User: How can an antibody grip a helical surface where exposed methionines and phenylalanines lie among charged side chains? The target is an HPt domain-containing protein from Nitrospirota.

Target sequence: MEGGKDDGKIVVTVDSKFKDRMPKFLQSRQKDAKEMEDSVKQGDYPSIKMQGGMIKKSSETFGLEDLKNLGQAIETAANLKDSGKIKELLQQYSDYVSKLEIQC

Starting Fv: VH: EVQLVESGGGVVQPGGSLRLSCAASGFTLEDYDMSWIRQAPGKGLEWVSGIYGTRGTTYYRDSVKGRFTISRDNSRKTLYLQMNSLRAEDTAVYYCARADPDLDPYGALAYWGQGTTVTVSS VL: DIVMTQTPLSLPVTPGEPASISCRSNQDLLNDYFFTLLEWYLQKPGQSPRLLIYKASNRYSGVPDRFSGSGAGTDFTLRISRVEAEDVGVYYCMQSLDASLTFGQGTKVDIK

Structure prediction before any mutation:
Amino acid sequence: MEGGKDDGKIVVTVDSKFKDRMPKFLQSRQKDAKEMEDSVKQGDYPSIKMQGGMIKKSSETFGLEDLKNLGQAIETAANLKDSGKIKELLQQYSDYVSKLEIQC
Amino acid sequence: EVQLVESGGGVVQPGGSLRLSCAASGFTLEDYDMSWIRQAPGKGLEWVSGIYGTRGTTYYRDSVKGRFTISRDNSRKTLYLQMNSLRAEDTAVYYCARADPDLDPYGALAYWGQGTTVTVSS
Amino acid sequence: DIVMTQTPLSLPVTPGEPASISCRSNQDLLNDYFFTLLEWYLQKPGQSPRLLIYKASNRYSGVPDRFSGSGAGTDFTLRISRVEAEDVGVYYCMQSLDASLTFGQGTKVDIK
């Protein structure tokens, strides 16, 4: 869940059983937008669809609803090969991840 | 319907060459990761090579690197394995397989051909 | 290279009883999305291999629910809750974490 915007951060609470996994998981998400932007340039929509789907499914496991929804939207746009929508979503994704702060 | 049919196997002497073909139908070849897997007589499965993604990035097991070349012709819907400098240890049934991108980045080999036999003997 | 080691290599079974096959990797198979990229395949006599399990525990479409996969990290198990005669064949684990895929040696399951 989005925590709020009063300090520019988005605070989300995650089940404490995931405490040890969260730093590495979030660090890995920092590079997703760049990787998918490169895939758009290569016309590699299957890779974008796969990555969006994995973001969706892993975020669902951790209870990260907004990240799950972004992953779903990216997957859908990639399935349609809609490069304009993908680029818009990747900007939203990058902005969201940069503000995201997890509390366990 | 997804179908994969291998051909081009045969008997060759050591040092010889063969080109295997895998005729693909029911899907756009360049949209899927494709692999060659082999099985020597009485032995287990061994991944040989893959050609991945729309870019067609290629990977090889070490023992065939420099001798085998995976390629594809998307207009003919055919995957190829060019095998040069063949050795007795390359004797096997060779399968082509297609990954399922909804399930796994490189794997989830949901579709296999029936295989084609390569025999390298003097 | 990621090395996959299966035990046992031969597994005689009695129909109706459970069976388990172990697979071990020399490195953790968890990817950056925290999916474990371990798969199970069955090759029945005279046939091409068939995908059973992907991501360690997910049954592929059409696979009977008596098959289940479990495990994490480097240790994985395929379980058949009640073996049937049609389950005879060679079972392989495979890692797909790396683009260069690797199989275990196979476990031959035969009816006693």
């Amino acid at each position: 869940m989005e925590g709020g915007k009063d300090d520019g951060k988005i605070v989300v609470t995650v089940d404490s059983k995931f405490k040890d996994r969260m730093p590495k998981f979030l660090q890995s998400r920092q590079k997703d937008a760049k990787e998918m932007e490169d895939s758009v340039k290569q016309g590699d929509y299957p890779s974008i669809k796969m990555q969006g789907g994995m973001i969706k499914k892993s975020s669902e496991t951790f209870g990260l609803e907004d990240l799950k929804n972004l992953g779903q939207a990216i997957e859908t746009a990639a399935n349609l090969k809609d490069s304009g929508k993908i680029k818009e979503l990747l900007q939203q994704y990058s902005d969201y991840v940069s503000k995201l702060e997890i509390q366990c | 319907e997804v179908q994969l049919v291998e051909s081009g196997g045969g008997v060759v002497q050591p040092g010889g060459s063969l080109r295997l073909s895998c005729a693909a139908s029911g899907f756009t070849l360049e949209d899927y990761d494709m692999s060659w897997i082999r099985q020597a007589p009485g032995k287990g499965l061994e991944w040989v090579s893959g050609i991945y993604g729309t870019r067609g990035t290629t990977y090889y097991r070490d023992s065939v690197k420099g001798r085998f070349t995976i390629s594809r012709d998307n207009s003919r819907k055919t995957l190829y394995l060019q095998m040069n400098s063949l050795r007795a240890e390359d004797t096997a049934v060779y399968y082509c397989a297609r990954a399922d991108p909804d399930l796994d980045p490189y794997g989830a080999l949901a579709y296999w051909g029936q295989g084609t036999t390569v025999t390298v003997s003097s | 290279d990621i090395v996959m080691t299966q035990t046992p290599l031969s597994l005689p079974v009695t129909p109706g009883e459970p069976a388990s096959i172990s697979c071990r990797s020399n490195q953790d198979l968890l990817n950056d999305y925290f999916f474990t990229l371990l798969e199970w395949y069955l090759q029945k006599p005279g046939q091409s291999p068939r995908l059973l399990i992907y991501k360690a525990s997910n049954r592929y479409s059409g696979v009977p629910d008596r098959f289940s996969g479990s495990g994490a990290g480097t240790d994985f198990t395929l379980r058949i809750s009640r073996v049937e005669a049609e389950d005879v064949g060679v079972y392989y684990c495979m890692q797909s974490l790396d683009a260069s895929l690797t199989f275990g040696q196979g476990t031959k399951v035969d009816i006693k």

Reply: It has to cover nonpolar patches while leaving nearby charges solvated or paired. Every structure and outcome here is computed, with no experiment to confirm it. Numbering runs sequentially along the target, heavy chain (HC) and light chain (LC).

User: What do HC Arg55→Asn, HC Pro105→Leu and LC Tyr33→Val do?

Reply: They bring a large predicted loss. Originally, HC Arg55 touches target Gln42, and HC Pro105 covers target Met50 and Met54. LC Tyr33 lies against target Arg29, Met54 and Ile55, hydrogen-bonding to target Asp32 and Gln51. The variant cannot be placed reliably, so the cause is unresolved.

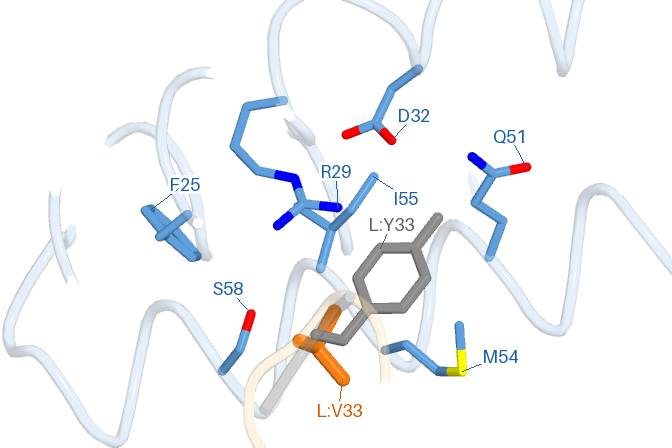
LC Tyr33→Val near target Asp32 and Gln51, with the old side chain gray, the new orange and the target blue. The close-ups each come from a single predicted structure, whose polar contacts are dashed; the description keeps to bonds found in a majority of the models.

User: And HC Leu103→Pro and Asp104→Phe with LC Tyr33→Trp and Phe35→Trp?

Reply: This design falls far below the start in silico. Both HC residues originally graze target Met50, while LC Phe35 rests on target Met54, Lys57 and Ser58. The tryptophans may be too bulky, but no dependable pose emerges to check.

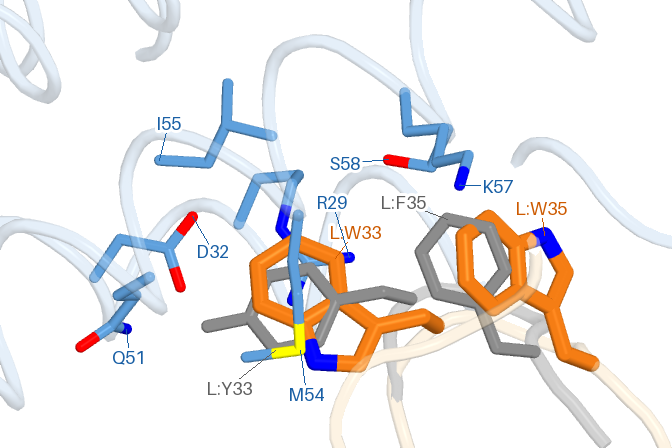
LC Tyr33→Trp and Phe35→Trp around target Met54.

User: What about LC Phe35→Asn alone?

Reply: It is predicted to bind far worse than the start. Asparagine hardly reaches target Met54, Lys57 and Ser58, and new polar contacts elsewhere do not compensate. This patch probably needs a broad nonpolar face.

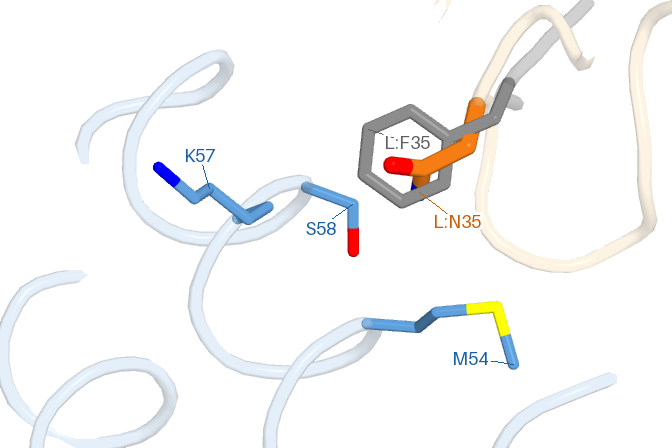
LC Phe35→Asn beside target Met54, Lys57 and Ser58.

User: How do LC Asp32→Ala, Tyr33→Leu and Phe35→Trp fare?

Reply: They sharply underperform the start in silico. LC Asp32 originally contacts target Ser28 and Arg29, and leucine lacks the tyrosine's hydrogen-bonding hydroxyl. The new arrangement is too uncertain to assign blame.

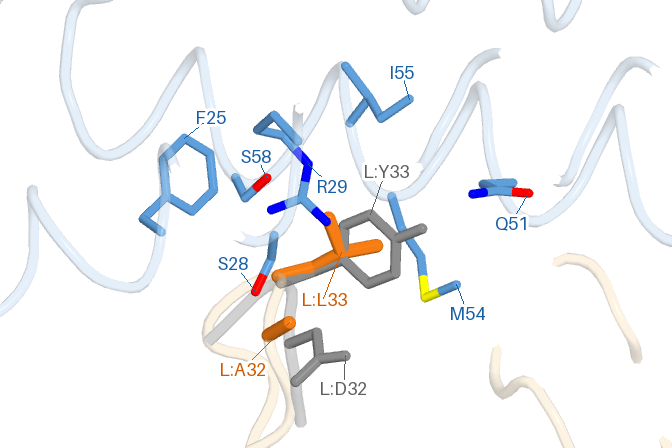
LC Tyr33→Leu and Asp32→Ala, overlaid on the earlier pose, near target Ser28 and Arg29.

User: What of HC Thr54→Val with LC Asp32→Ser and Asn58→Glu?

Reply: This design outperforms the start in silico and becomes the running best. LC Ser32 gives up target Ser28 but keeps the backbone hydrogen bond to target Arg29 and adds another bond to it. HC Val54 still meets target Asp44, and LC position 58 has no stable contact. The added bond may help, though no substitution is isolated.

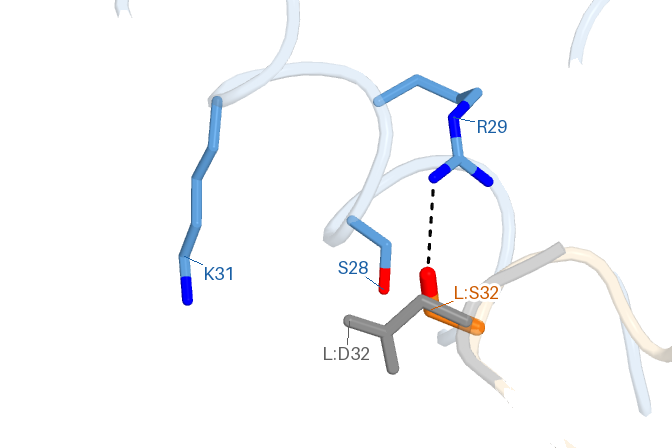
LC Asp32→Ser beside target Ser28 and Arg29.

User: And HC Asp31→Glu with LC Tyr33→Asn and Phe35→Trp?

Reply: They are predicted to destabilize the complex greatly. HC Asp31 sits against target Pro46 beforehand, but the variant has no trustworthy pose. Disturbing both rings around target Met54 is a plausible cause.

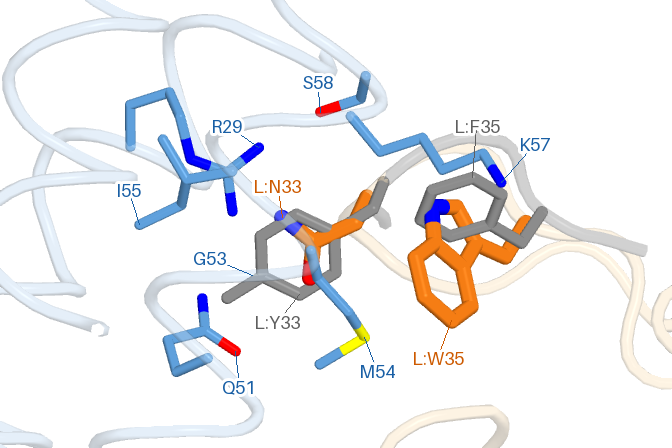
LC Tyr33→Asn and Phe35→Trp near target Gln51 and Met54.

User: What does HC Thr58→Ile do?

Reply: It gives a predicted gain and joins the running best. Neither side chain at this CDR-H2 position steadily touches the target, so contacts do not explain the result.

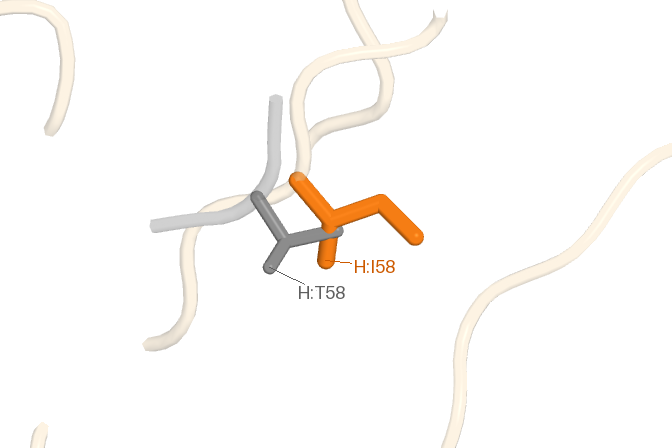
HC Thr58→Ile, with no target residue close enough to draw.

User: How about HC Leu103→Gln and Asp104→Leu with LC Tyr33→Leu?

Reply: The predicted loss is large. The HC positions have little contact to lose, which suggests that the tyrosine's packing and hydrogen bonds are missed, although the new geometry is unresolved.

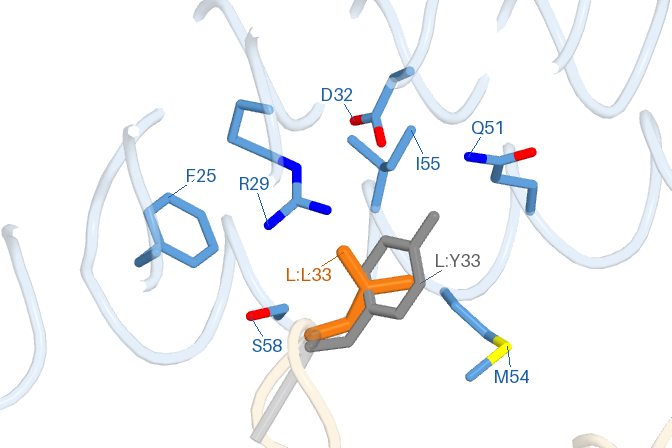
LC Tyr33→Leu near target Asp32, Gln51 and Ile55.

User: And HC Val54→Gln and Pro105→Trp with LC Phe34→Gln and Phe35→Leu?

Reply: These are predicted to impair binding severely. The pose shifts: HC Gln54 leaves target Asp44, HC Trp105 trades target Met50 for Lys57, and LC Leu35 slips from target Met54 and Lys57 toward Thr61. LC Gln34 keeps phenylalanine's neighbors, target Arg21, Phe25 and Phe62, adding a backbone hydrogen bond to that arginine. Hydrogen bonds to target Ser39 and Arg29 are lost elsewhere, so the damage appears distributed.

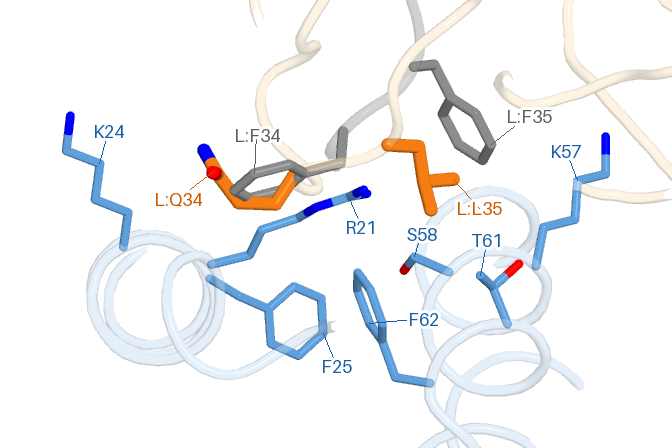
LC Phe34→Gln and Phe35→Leu near target Phe25, Ser58 and Phe62.

User: What about HC Asp31→Tyr, Asp100→Ser and Asp104→Ser with LC Asp98→Ser?

Reply: This design is predicted to bind better and becomes the running best. HC Tyr31 keeps target Pro46 and reaches target Lys81 with a hydrogen bond. Among the serines, only HC Ser104 brushes the target, at Met50 as before. Either the tyrosine's reach or the reduced negative charge could contribute.

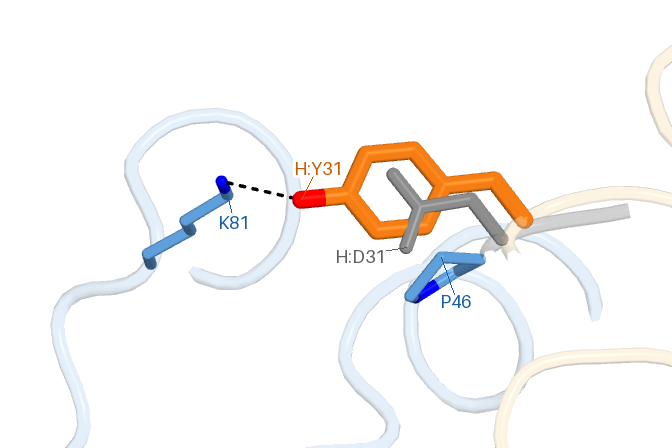
HC Asp31→Tyr beside target Pro46 and Lys81.

User: And HC Tyr31→Val and Arg55→His with LC Ser32→Lys and Phe34→Leu?

Reply: They underperform heavily in silico. HC Val31 loses the bond to target Lys81. HC His55 bonds to target Gln42, replacing arginine's hydrogen bond to target Ser39 and salt bridge with Asp44. LC Leu34 loses target Lys24, while LC Lys32 exchanges a bond to target Arg29 for a salt bridge with Glu35. The new pairings apparently cannot repay the losses.

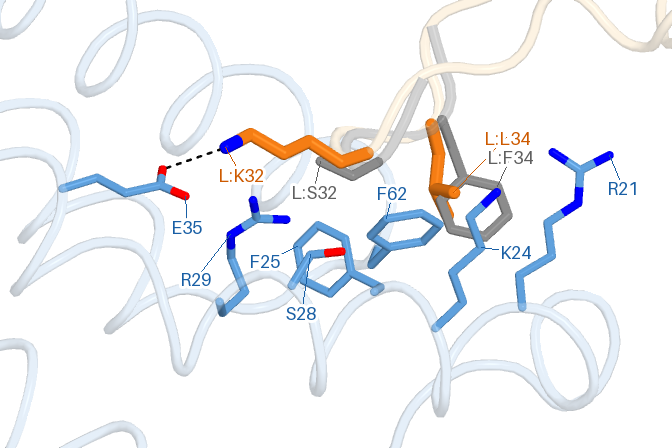
LC Phe34→Leu and Ser32→Lys near target Lys24, Arg29 and Glu35.

User: What follows from HC Asp33→Asn, Val54→Thr and Ser100→Asp with LC Ser32→Asp?

Reply: A predicted loss. HC Thr54 lacks the contact valine now makes with target Pro46, and LC Asp32 regains target Ser28 but drops the extra bond to Arg29. Either may matter, since HC positions 33 and 100 have no steady target partner.

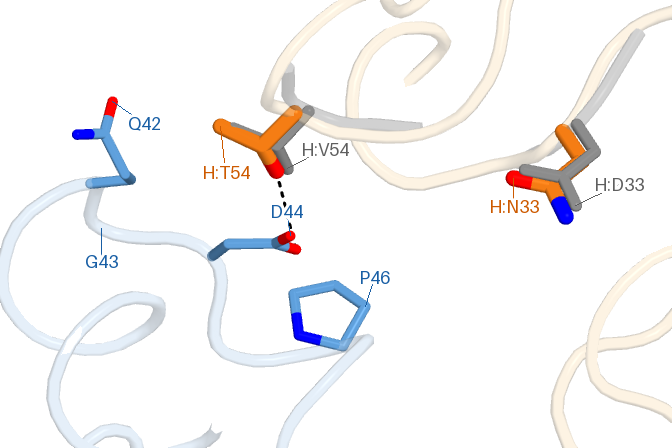
HC Val54→Thr and Asp33→Asn, with target Asp44 and Pro46.

User: And HC Val54→Thr and Pro105→Ser with LC Asn31→Ser and Phe35→Asn?

Reply: Predicted binding is much worse. No reliable pose forms, but small polar groups replace side chains covering target Pro46, Met50 and Met54, whereas LC Asn31 only skims that last methionine. LC Phe35→Asn might suffice, given its effect alone.

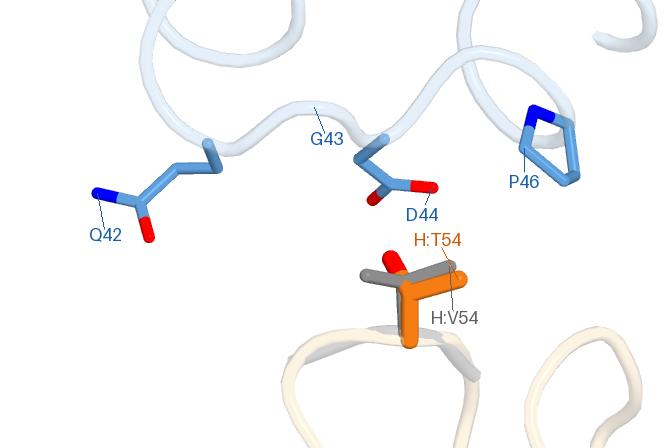
HC Val54→Thr, overlaid on the earlier pose, near target Asp44 and Pro46.

User: What does HC Pro101→Leu do?

Reply: It is about neutral in silico and is not kept. Leucine rests on target Pro46 where proline grazes target Met50, with no evident benefit.

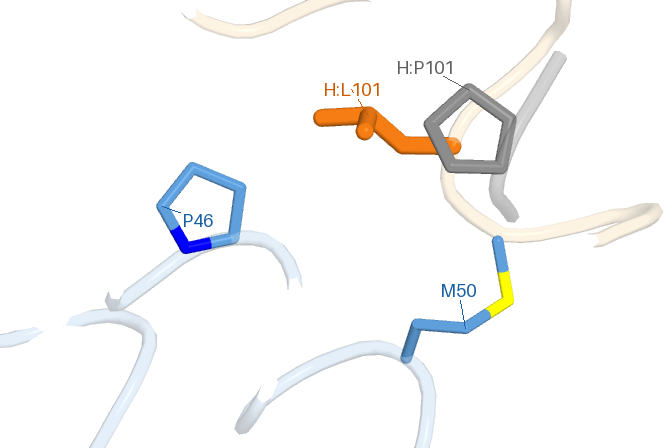
HC Pro101→Leu near target Pro46 and Met50.

User: How about HC Arg55→Tyr with LC Tyr33→Glu, Phe34→Met and Phe35→Met?

Reply: They are predicted to destabilize the complex strongly. The three CDR-L1 rings disappear, as does the charge pairing with target Asp44. Glutamate might also repel target Asp32, but the variant's placement is uncertain.

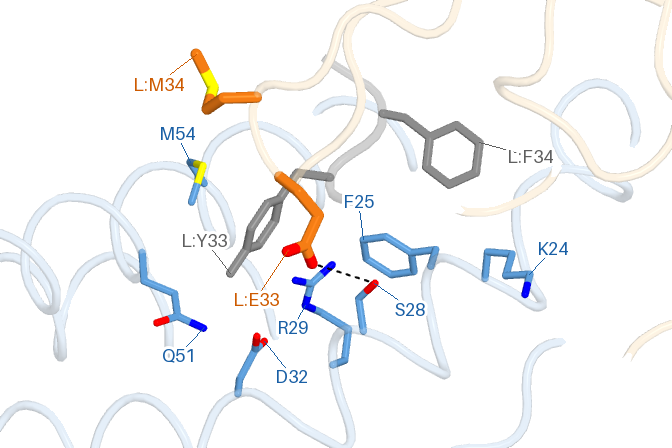
LC Tyr33→Glu and Phe34→Met near target Phe25 and Asp32.

User: And HC Val54→Ala and Thr57→Lys with LC Ser32→Asp and Glu58→Asp?

Reply: This design shows a large predicted loss. HC Ala54 loses target Pro46, and LC Asp32 loses a bond to target Arg29. HC position 57 and LC position 58 remain without steady contacts. Unchanged residues also lose interactions with target Lys81, Asp44 and Ser58, suggesting effects that spread across the interface.

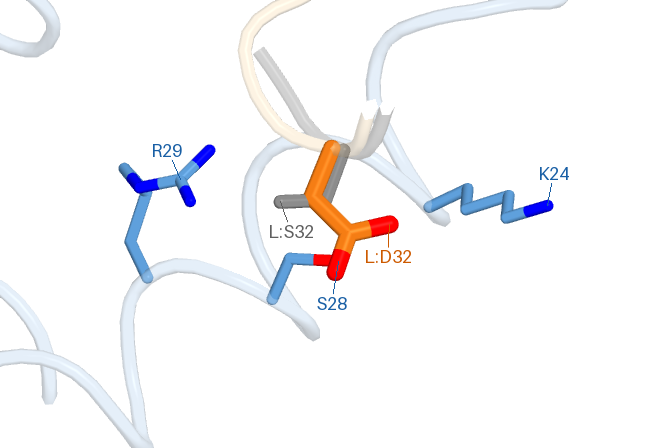
LC Ser32→Asp near target Ser28 and Arg29.

User: Which design is best overall?

Reply: The one carrying HC Asp31→Tyr, Thr54→Val, Thr58→Ile, Asp100→Ser and Asp104→Ser, with LC Asp32→Ser, Asn58→Glu and Asp98→Ser. It far outperforms the start in silico, with a confidently modelled interface.

Final Fv: VH: EVQLVESGGGVVQPGGSLRLSCAASGFTLEYYDMSWIRQAPGKGLEWVSGIYGVRGTIYYRDSVKGRFTISRDNSRKTLYLQMNSLRAEDTAVYYCARASPDLSPYGALAYWGQGTTVTVSS VL: DIVMTQTPLSLPVTPGEPASISCRSNQDLLNSYFFTLLEWYLQKPGQSPRLLIYKASERYSGVPDRFSGSGAGTDFTLRISRVEAEDVGVYYCMQSLSASLTFGQGTKVDIK

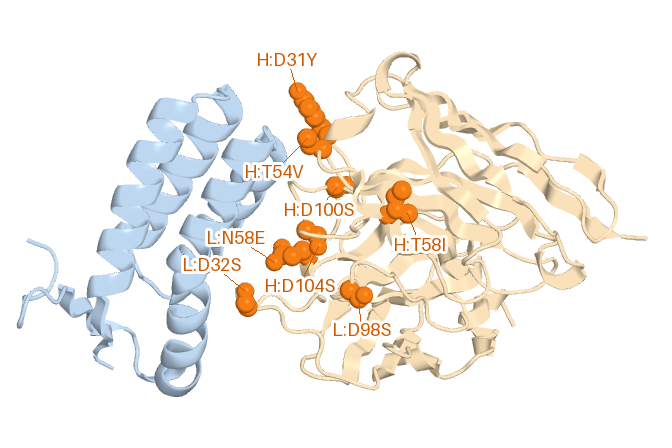
The final complex, with the target pale blue, the binder pale orange and substituted side chains as orange spheres.

User: What does this target want from a binder?

Reply: The predictions favor an aromatic core: LC Tyr33 bonding to target Asp32 and Gln51, LC Phe34 against target Phe25 and Phe62, and LC Phe35 joining the compact HC Pro105 over target Met54. Around it, they favor small, polar LC Ser32 at target Arg29, nonpolar HC Val54 at target Pro46, HC Tyr31 reaching target Lys81, and positive HC Arg55 at target Asp44.

They disfavor returning aspartate to LC position 32 and, above all, replacing the CDR-L1 rings, even with tryptophan. Among those substitutions only LC Phe35→Asn is tested alone, so the other cautions rest on combined changes.